Shaping a nanobody against a Paenibacillus YolD-like protein

The target was a YolD-like family protein from Paenibacillus, possibly a single domain of it: MYAVPKPGKKTKSSRPSRDDFELQELAEKLEEAKESNARLNLTVWRMPEQVQGTIDKLDPGTQRVHIQTRFDGMLKVPFIDILSAERVE

The binder began as this nanobody, numbered sequentially like the target: QVQLVESGGGLVQPRGSLRLSCAASGFTLSDWFVSWYRQAPGKEREMVSTILVLFGVTNYSDSVKGRFTISRDNAKNTVYLHMNSLKPEDTAVYYCNARKRSLNPWGQGTQVTVSS

Modelled complex:
Amino acid sequence: MYAVPKPGKKTKSSRPSRDDFELQELAEKLEEAKESNARLNLTVWRMPEQVQGTIDKLDPGTQRVHIQTRFDGMLKVPFIDILSAERVE
Amino acid sequence: QVQLVESGGGLVQPRGSLRLSCAASGFTLSDWFVSWYRQAPGKEREMVSTILVLFGVTNYSDSVKGRFTISRDNAKNTVYLHMNSLKPEDTAVYYCNARKRSLNPWGQGTQVTVSS
Repeated sequence: MYAVPKPGKKTKSSRPSRDDFELQELAEKLEEAKESNARLNLTVWRMPEQVQGTIDKLDPGTQRVHIQTRFDGMLKVPFIDILSAERVE
Repeated sequence: QVQLVESGGGLVQPRGSLRLSCAASGFTLSDWFVSWYRQAPGKEREMVSTILVLFGVTNYSDSVKGRFTISRDNAKNTVYLHMNSLKPEDTAVYYCNARKRSLNPWGQGTQVTVSS
């Protein structure tokens, strides 16, 4: 019988890959949003819900983006963990 | 005006090391995307390594992963390519490229030759 075994699932998921162009676009979106104090919806790897907030700081020393949220305070998220960012409006 | 200048190329023995520099003048690299490319005779130019300077996010081609390291020194407005465990197939002209929005300057290239 042809019960093809499925490949075993990995015990850990990996972060979705992005090419250099996508990462550059993301960085430019974050810089623009910080400059204009725009509200963003951010999809962050391993977070079940989107993060909504403004960009307080782009920190090259720690490679983190500081997001000021309404209810969860300041989140400091590694840039590479931000999968997407879209303006709320 | 805006200019990228590569330096540090030369002749090196196999398994040797070399550090390339890409210095910018007329603009500041701190929020640019910087790449090293290389072109061997008779081959197409290929990406070697990249860095998103603002966040220090790096990437490497499979052929150099584990042997080359890209880094930045914002105070010197310079990006480096640290090349270790060099092989004859790394012989090429190495080019620095920077990219931001519609701007895409290239350096003149620096020759790296790994002798047998």

All structures and outcomes here were predicted by computer, and none was measured in an experiment.

The first design made the swap F55Y in the binder's CDR2 loop, where Phe55 lay against the target's Ala27, Leu58, Gln63, Val65 and Phe79. The predicted effect was negative, and the starting nanobody remained the parent, the best design so far. The tyrosine variant could not be placed reliably on the target. Its added hydroxyl may have been costly to bury among mostly nonpolar side chains.

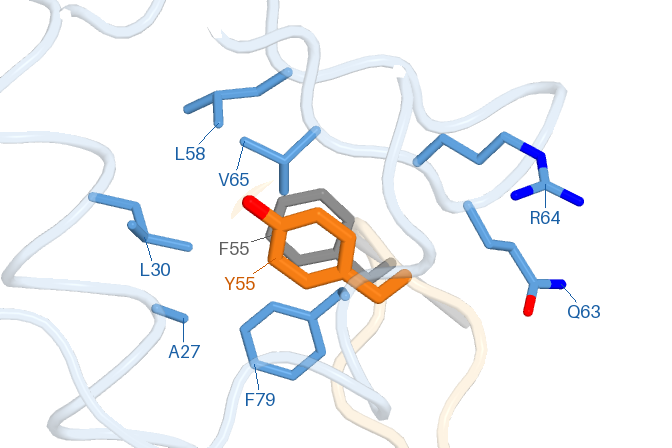
F55Y, with the old side chain in gray, the new one in orange and target residues, including Ala27, Leu58, Val65 and Phe79, in blue. These views use one predicted model apiece and draw its polar contacts as dashes; a bond that most other predictions lack is treated as absent in the text.

T50I changed a CDR2 threonine that formed a hydrogen bond with Asp20, in a helix of the target. This design was predicted to bind worse than the parent and gave no dependable structure of the complex. Isoleucine branches like threonine but lacks the hydroxyl, so it probably left the aspartate without a polar partner.

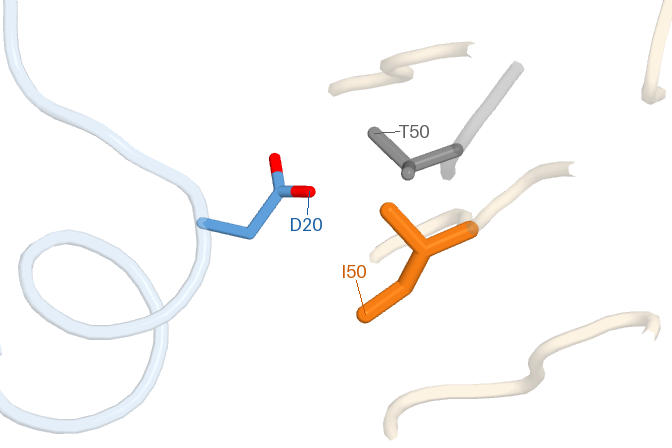
T50I beside the target's Asp20.

F55W put a larger ring in place of Phe55, which reached from the target's helical Ala27 and Phe79 to its strand residues Leu58, Gln63 and Val65. The predicted effect was about neutral, and the parent was kept. Trp55 gave up Ala27, added the target's Asp59 and Arg64, and made a backbone hydrogen bond to Gln63. Elsewhere some packing was gained, while the binder's Arg99 lost a backbone bond to the target's Gln24. The site apparently had room for tryptophan, with gains and losses cancelling.

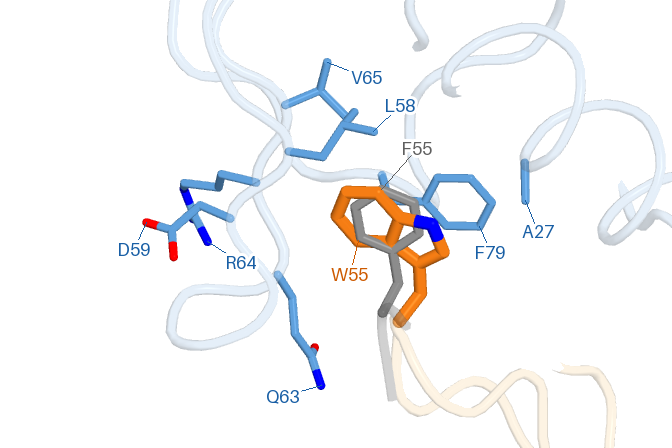
F55W among the target's Ala27, Leu58, Asp59, Gln63, Arg64, Val65 and Phe79.

N59P replaced a CDR2 asparagine that only grazed the target's Asp20. The predicted effect was strongly negative, and no trustworthy binding arrangement emerged. So faint a contact hardly explained the loss. Proline restricts the backbone and removes its amide hydrogen, so it may have distorted the structure supporting the loop.

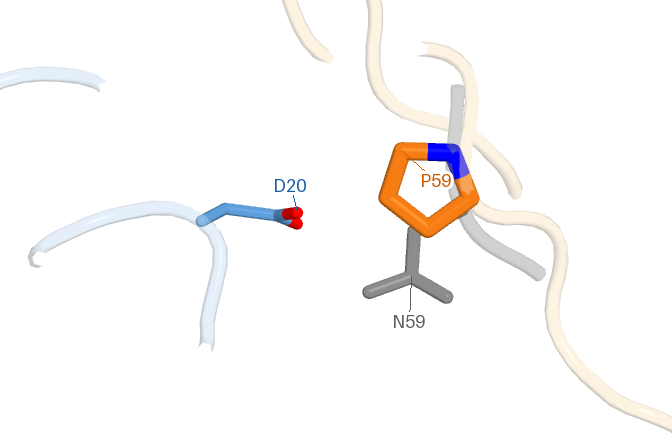
N59P near the target's Asp20.

In CDR3, R101G removed the side chain of an arginine that made a backbone hydrogen bond to the target's Glu28. The design was predicted to bind worse, and its position on the target was uncertain. Glycine can make the same backbone bond, so the likelier costs were a floppier loop and the loss of positive charge beside an acidic helix.

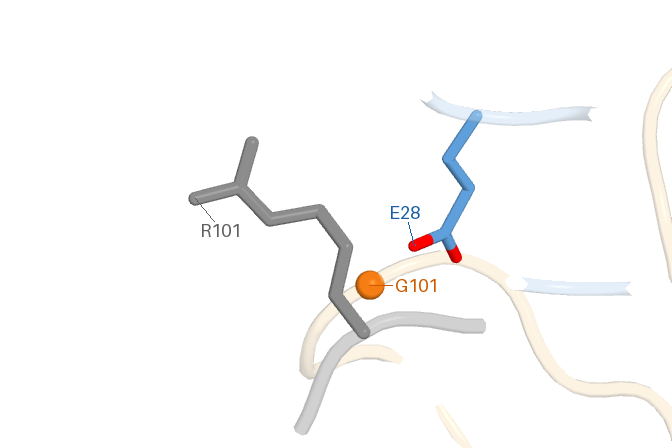
R101G with the target's Glu28.

G56E added a side chain in CDR2, where glycine had made only glancing contact with the target's Gln63. The predicted effect was positive, and this design became the parent. Glu56 formed a hydrogen bond to Gln63. A carboxylate is a good acceptor for a glutamine amide, and the new link plausibly helped hold the loop against the target's strand.

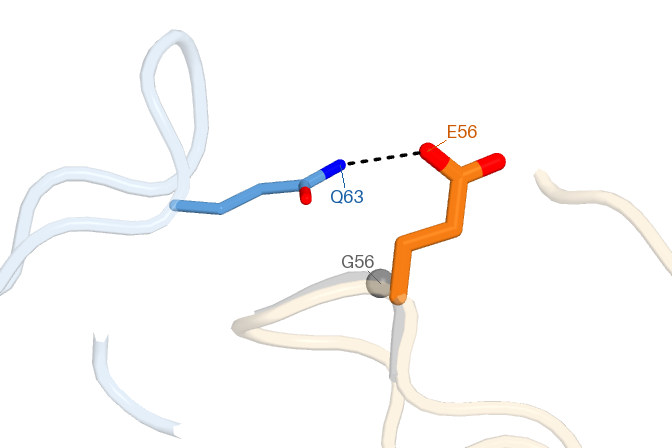
G56E next to the target's Gln63.

L54W enlarged a CDR2 leucine that rested on the target's Leu58. The design was predicted to bind far worse than the new parent. Its contacts could not be established with confidence, but a rigid indole may have been too bulky for the space that leucine had filled.

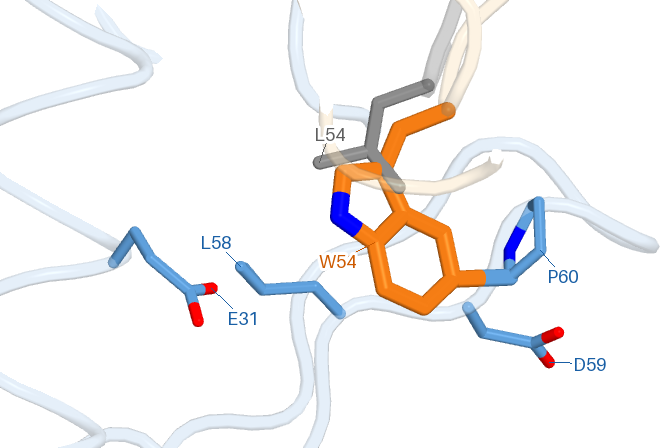
L54W with the target's Glu31, Leu58, Asp59 and Pro60.

T50N altered the binder's Thr50, which in this parent only brushed the target's Asp20. The design was predicted to bind better, and the swap was carried forward alongside G56E. Asn50 made a hydrogen bond to Asp20, probably because its amide donor extends farther than the threonine hydroxyl. Together with the isoleucine result, this suggested that the position needed a donor able to reach the aspartate.

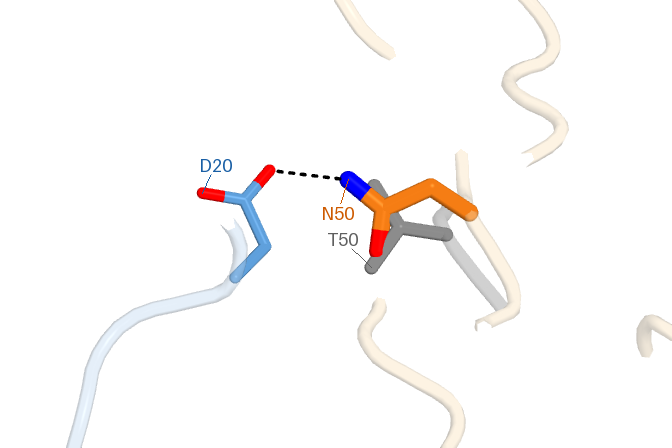
T50N facing the target's Asp20.

L52I moved the branch point of a CDR2 side chain that touched the target's Leu23, Ala27 and Phe79. Predicted binding was essentially unchanged, so the parent stayed. Ile52 lay against Leu23 and Gln24, and the binder's Asp31, Phe33 and Phe55 gained contacts, while its Glu56 and Arg99 lost hydrogen bonds. The interface seemed to have settled into a different fit of similar quality.

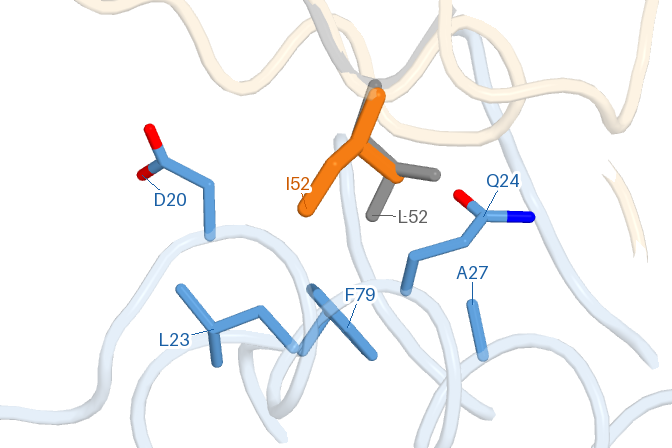
L52I among the target's Asp20, Leu23, Gln24, Ala27 and Phe79.

In CDR1, D31Y replaced an aspartate that sat against the target's Glu31, bringing like charges close together. The predicted effect was negative. Tyr31 touched the target's Glu31 and Leu58, and the binder's Lys100 gained a salt bridge to that glutamate. These contacts looked favorable and did not explain the result, a reminder that removing an apparent repulsion need not improve a design.

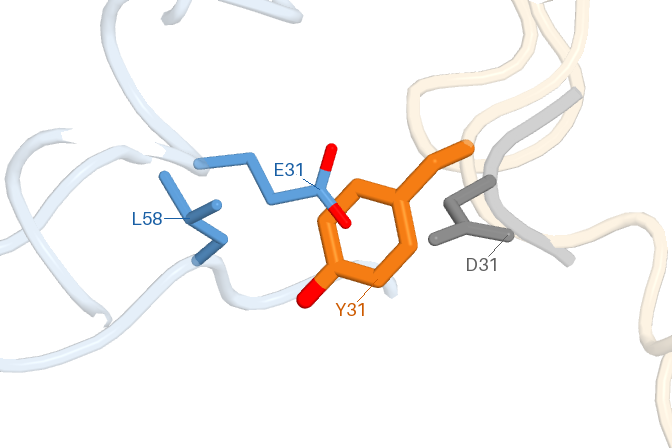
D31Y beside the target's Glu31 and Leu58.

F33L, also in CDR1, exchanged a phenylalanine lying on the target's Asp20 and Gln24 for leucine. This design was predicted to bind better and became the parent. Leu33 kept both contacts and added the target's Phe21. The binder's Asn50 and Leu52 now pressed against Asp20, and its Asp31 made a backbone hydrogen bond to Gln24, although its Arg99 lost its bonds to that glutamine and Leu52 left the target's Ala27. The smaller side chain may have let the nanobody sit more snugly on this end of the helix.

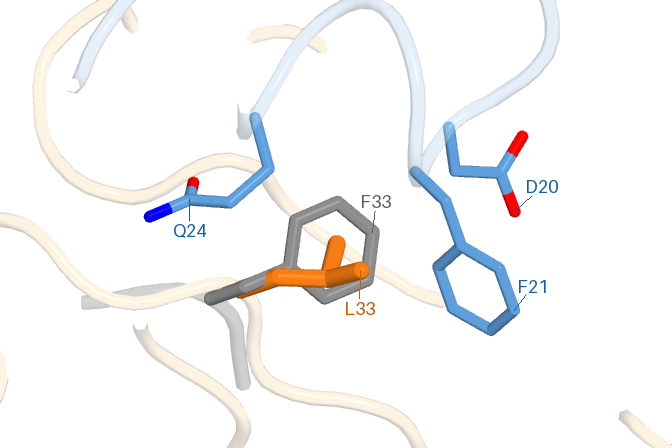
F33L against the target's Asp20, Phe21 and Gln24.

D31E lengthened the binder's Asp31, which now had a backbone bond to the target's Gln24 and still touched the target's Glu31. The predicted effect was strongly negative. The new glutamate remained against its like-charged neighbor, but its backbone bond was gone, and the binder's Leu52 came away from the target's Asp20. Since tyrosine had also fared poorly, a short side chain probably fitted this position best.

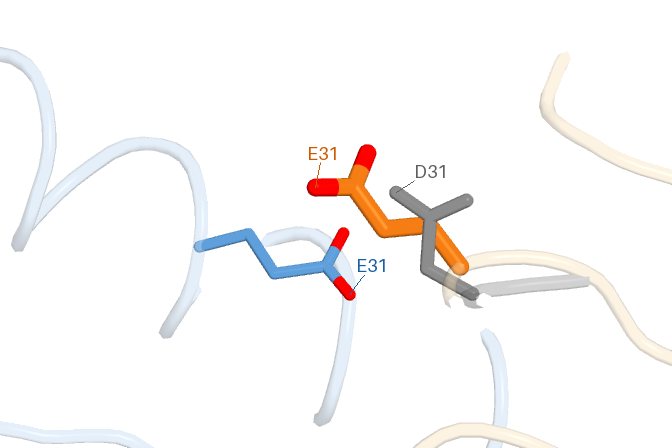
D31E in the binder, opposite the target's Glu31.

F55Q substituted a polar amide for the binder's ring that contacted the target's Leu58, Gln63, Val65 and Phe79. The design was predicted to bind far worse, with no reliable placement on the target. Glutamine presumably could not cover this hydrophobic patch, and burying its amide would have meant giving up hydrogen bonds to water.

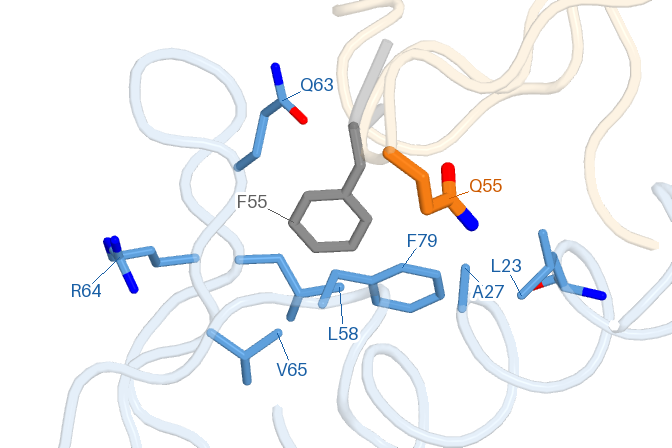
F55Q with target residues including Leu58, Gln63, Val65 and Phe79.

K100Y changed a CDR3 lysine that lay along the target's Glu28. The predicted effect was large and negative. Tyr100 still touched Glu28, but the binder's Asp31 and Leu52 lost their packing against the target's Glu31 and Asp20, respectively, while other contacts appeared. As with R101G, a positive charge had been removed beside acidic target residues, which may have mattered even without a salt bridge.

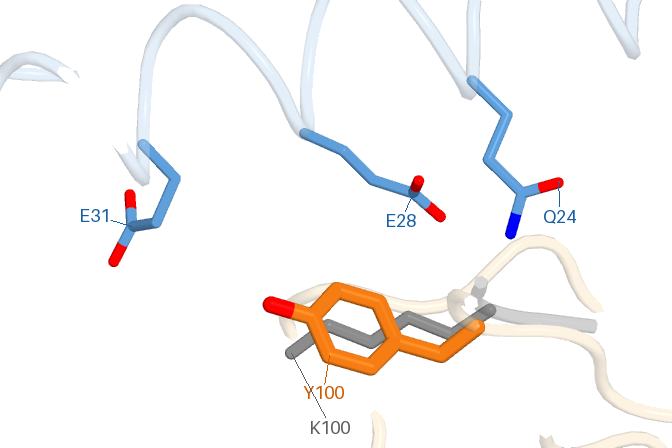
K100Y near the target's Gln24, Glu28 and Glu31.

F55V placed a small branched side chain where Phe55 met the target's Leu58, Gln63, Val65 and Phe79. This design was predicted to bind much worse than the parent. Val55 retained Leu58 and Phe79 but no longer reached Gln63 or Val65, and new contacts from its neighbors in the loop did not compensate. Hydrophobic character alone seemed insufficient without the size to span the patch.

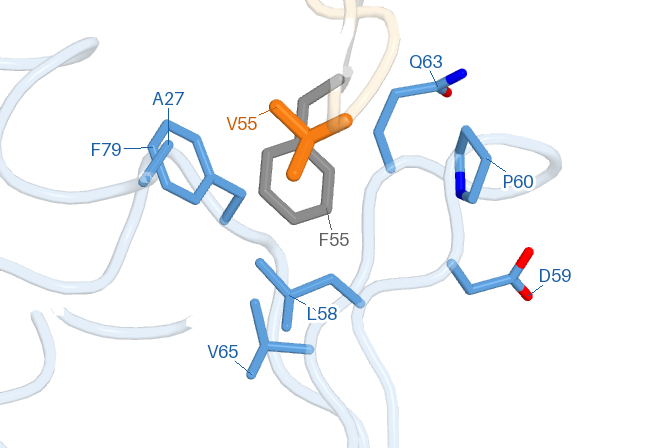
F55V with target residues including Leu58, Gln63, Val65 and Phe79.

L52I/E56L combined two CDR2 swaps. In the parent, Leu52 touched the target's Asp20, Leu23, Gln24 and Phe79, and Glu56 was hydrogen bonded to the target's Gln63. The predicted effect was positive, and both swaps were carried forward. Ile52 kept only Leu23, while Leu56 lay against the target's Pro60 and bonded to Gln63 through its backbone. The binder's Leu54 and Phe55 gained contact with the target's Ala27, and its Leu33 gained a backbone bond to Gln24. Covering the nonpolar proline ring may have helped, but E56L was never tried alone, and L52I had been neutral in a different parent, so the credit belonged to the pair.

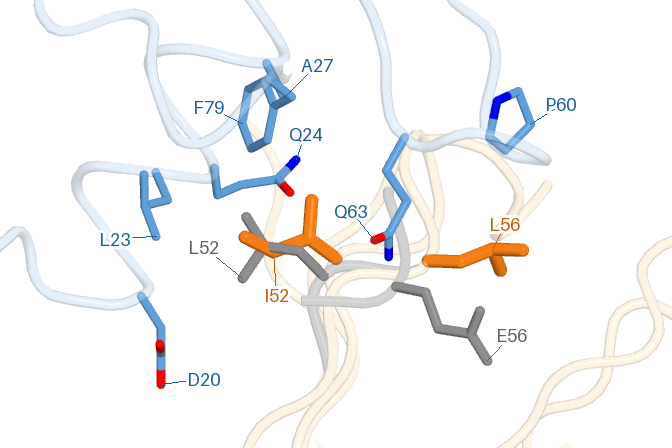
L52I/E56L with target residues including Leu23, Ala27, Pro60 and Gln63.

F55Y/N59K also changed two CDR2 residues. Phe55 now contacted the target's Ala27, Leu30, Leu58, Gln63, Val65 and Phe79, with a backbone bond to Gln63, and Asn59 was hydrogen bonded to the target's Asp20. The design was predicted to bind far worse. Lys59 formed a salt bridge with Asp20, while Tyr55 kept the backbone bond but lost its packing against Leu30 and Gln63, and the binder's Leu54 left Ala27. Tyrosine was a plausible cause, having been unfavorable alone earlier, though the lysine's own effect remained unknown.

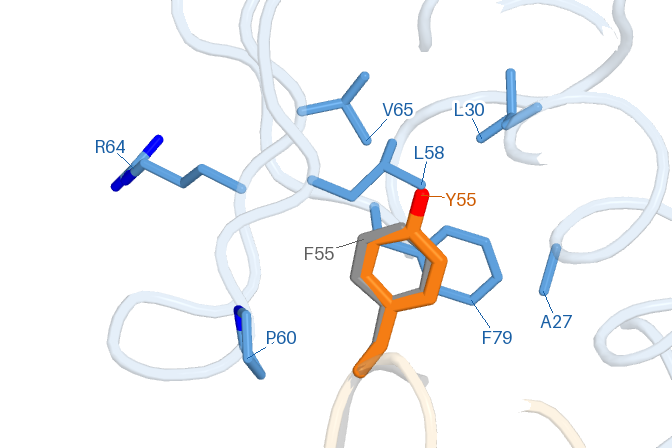
The F55Y swap of F55Y/N59K, with target residues including Ala27, Leu30, Leu58, Val65 and Phe79.

F55P put proline in place of the same phenylalanine, with its broad hydrophobic contacts and its backbone bond to the target's Gln63. The predicted effect was strongly negative, and the complex could not be modelled convincingly. Proline probably both left the patch uncovered and constrained the loop in an unsuitable shape.

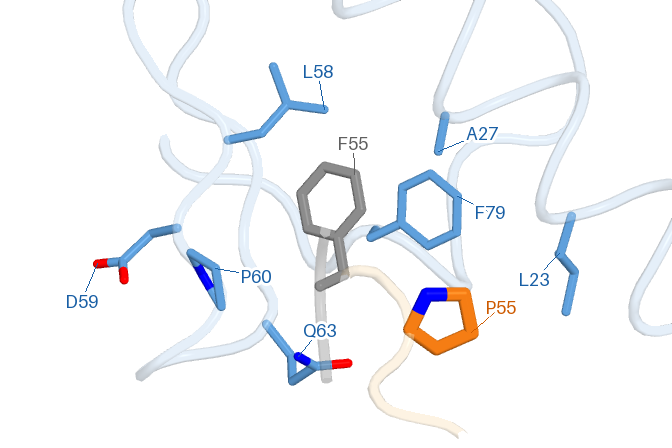
F55P with target residues including Ala27, Leu58, Gln63 and Phe79.

The best design overall carried F33L/T50N/L52I/G56L and was predicted to bind far better than the starting nanobody, with a confidently modelled interface. Its sequence was: QVQLVESGGGLVQPRGSLRLSCAASGFTLSDWLVSWYRQAPGKEREMVSNIIVLFLVTNYSDSVKGRFTISRDNAKNTVYLHMNSLKPEDTAVYYCNARKRSLNPWGQGTQVTVSS

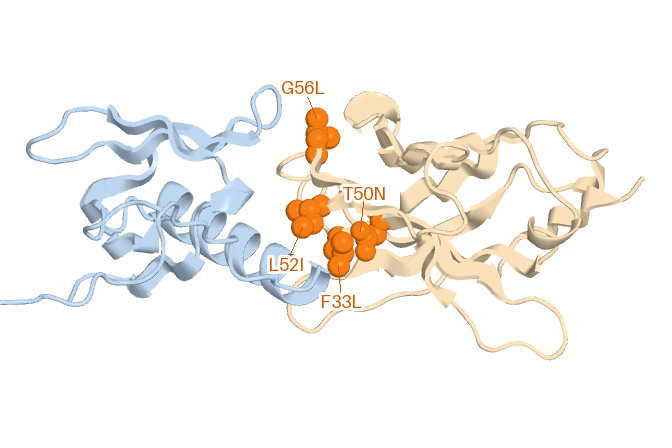
The whole final complex, with the target in pale blue, the binder in pale orange and the side chains that differ from the start as orange spheres.

Taken together, the predictions favored a large, hydrophobic aromatic side chain at binder position 55, covering the target's Ala27, Leu30, Leu58, Val65 and Phe79. Phenylalanine served, and tryptophan was comparable in the starting design, whereas tyrosine, glutamine, valine and proline were disfavored. Aliphatic residues surrounded this anchor, with the binder's Ile52 on the target's Leu23, Leu54 on Ala27, Leu56 on Pro60 and Val57 on Phe79. Hydrogen bonds from the loop's backbone tied it to the target's Gln63.

Along the target's acidic helix, the predictions favored asparagine at binder position 50 as a donor to Asp20, leucine at position 33 against Phe21 and Gln24, and the short aspartate at position 31 despite the like charge nearby. They also favored keeping the binder's Lys100 and Arg101 beside the target's Glu28, with Arg101 forming a salt bridge to Glu32 in the final model. The changes to avoid, by these predictions, were proline at binder positions 55 or 59, extra bulk at 31 or 54, a nonpolar side chain at 50, and the loss of positive charge at 100 or 101.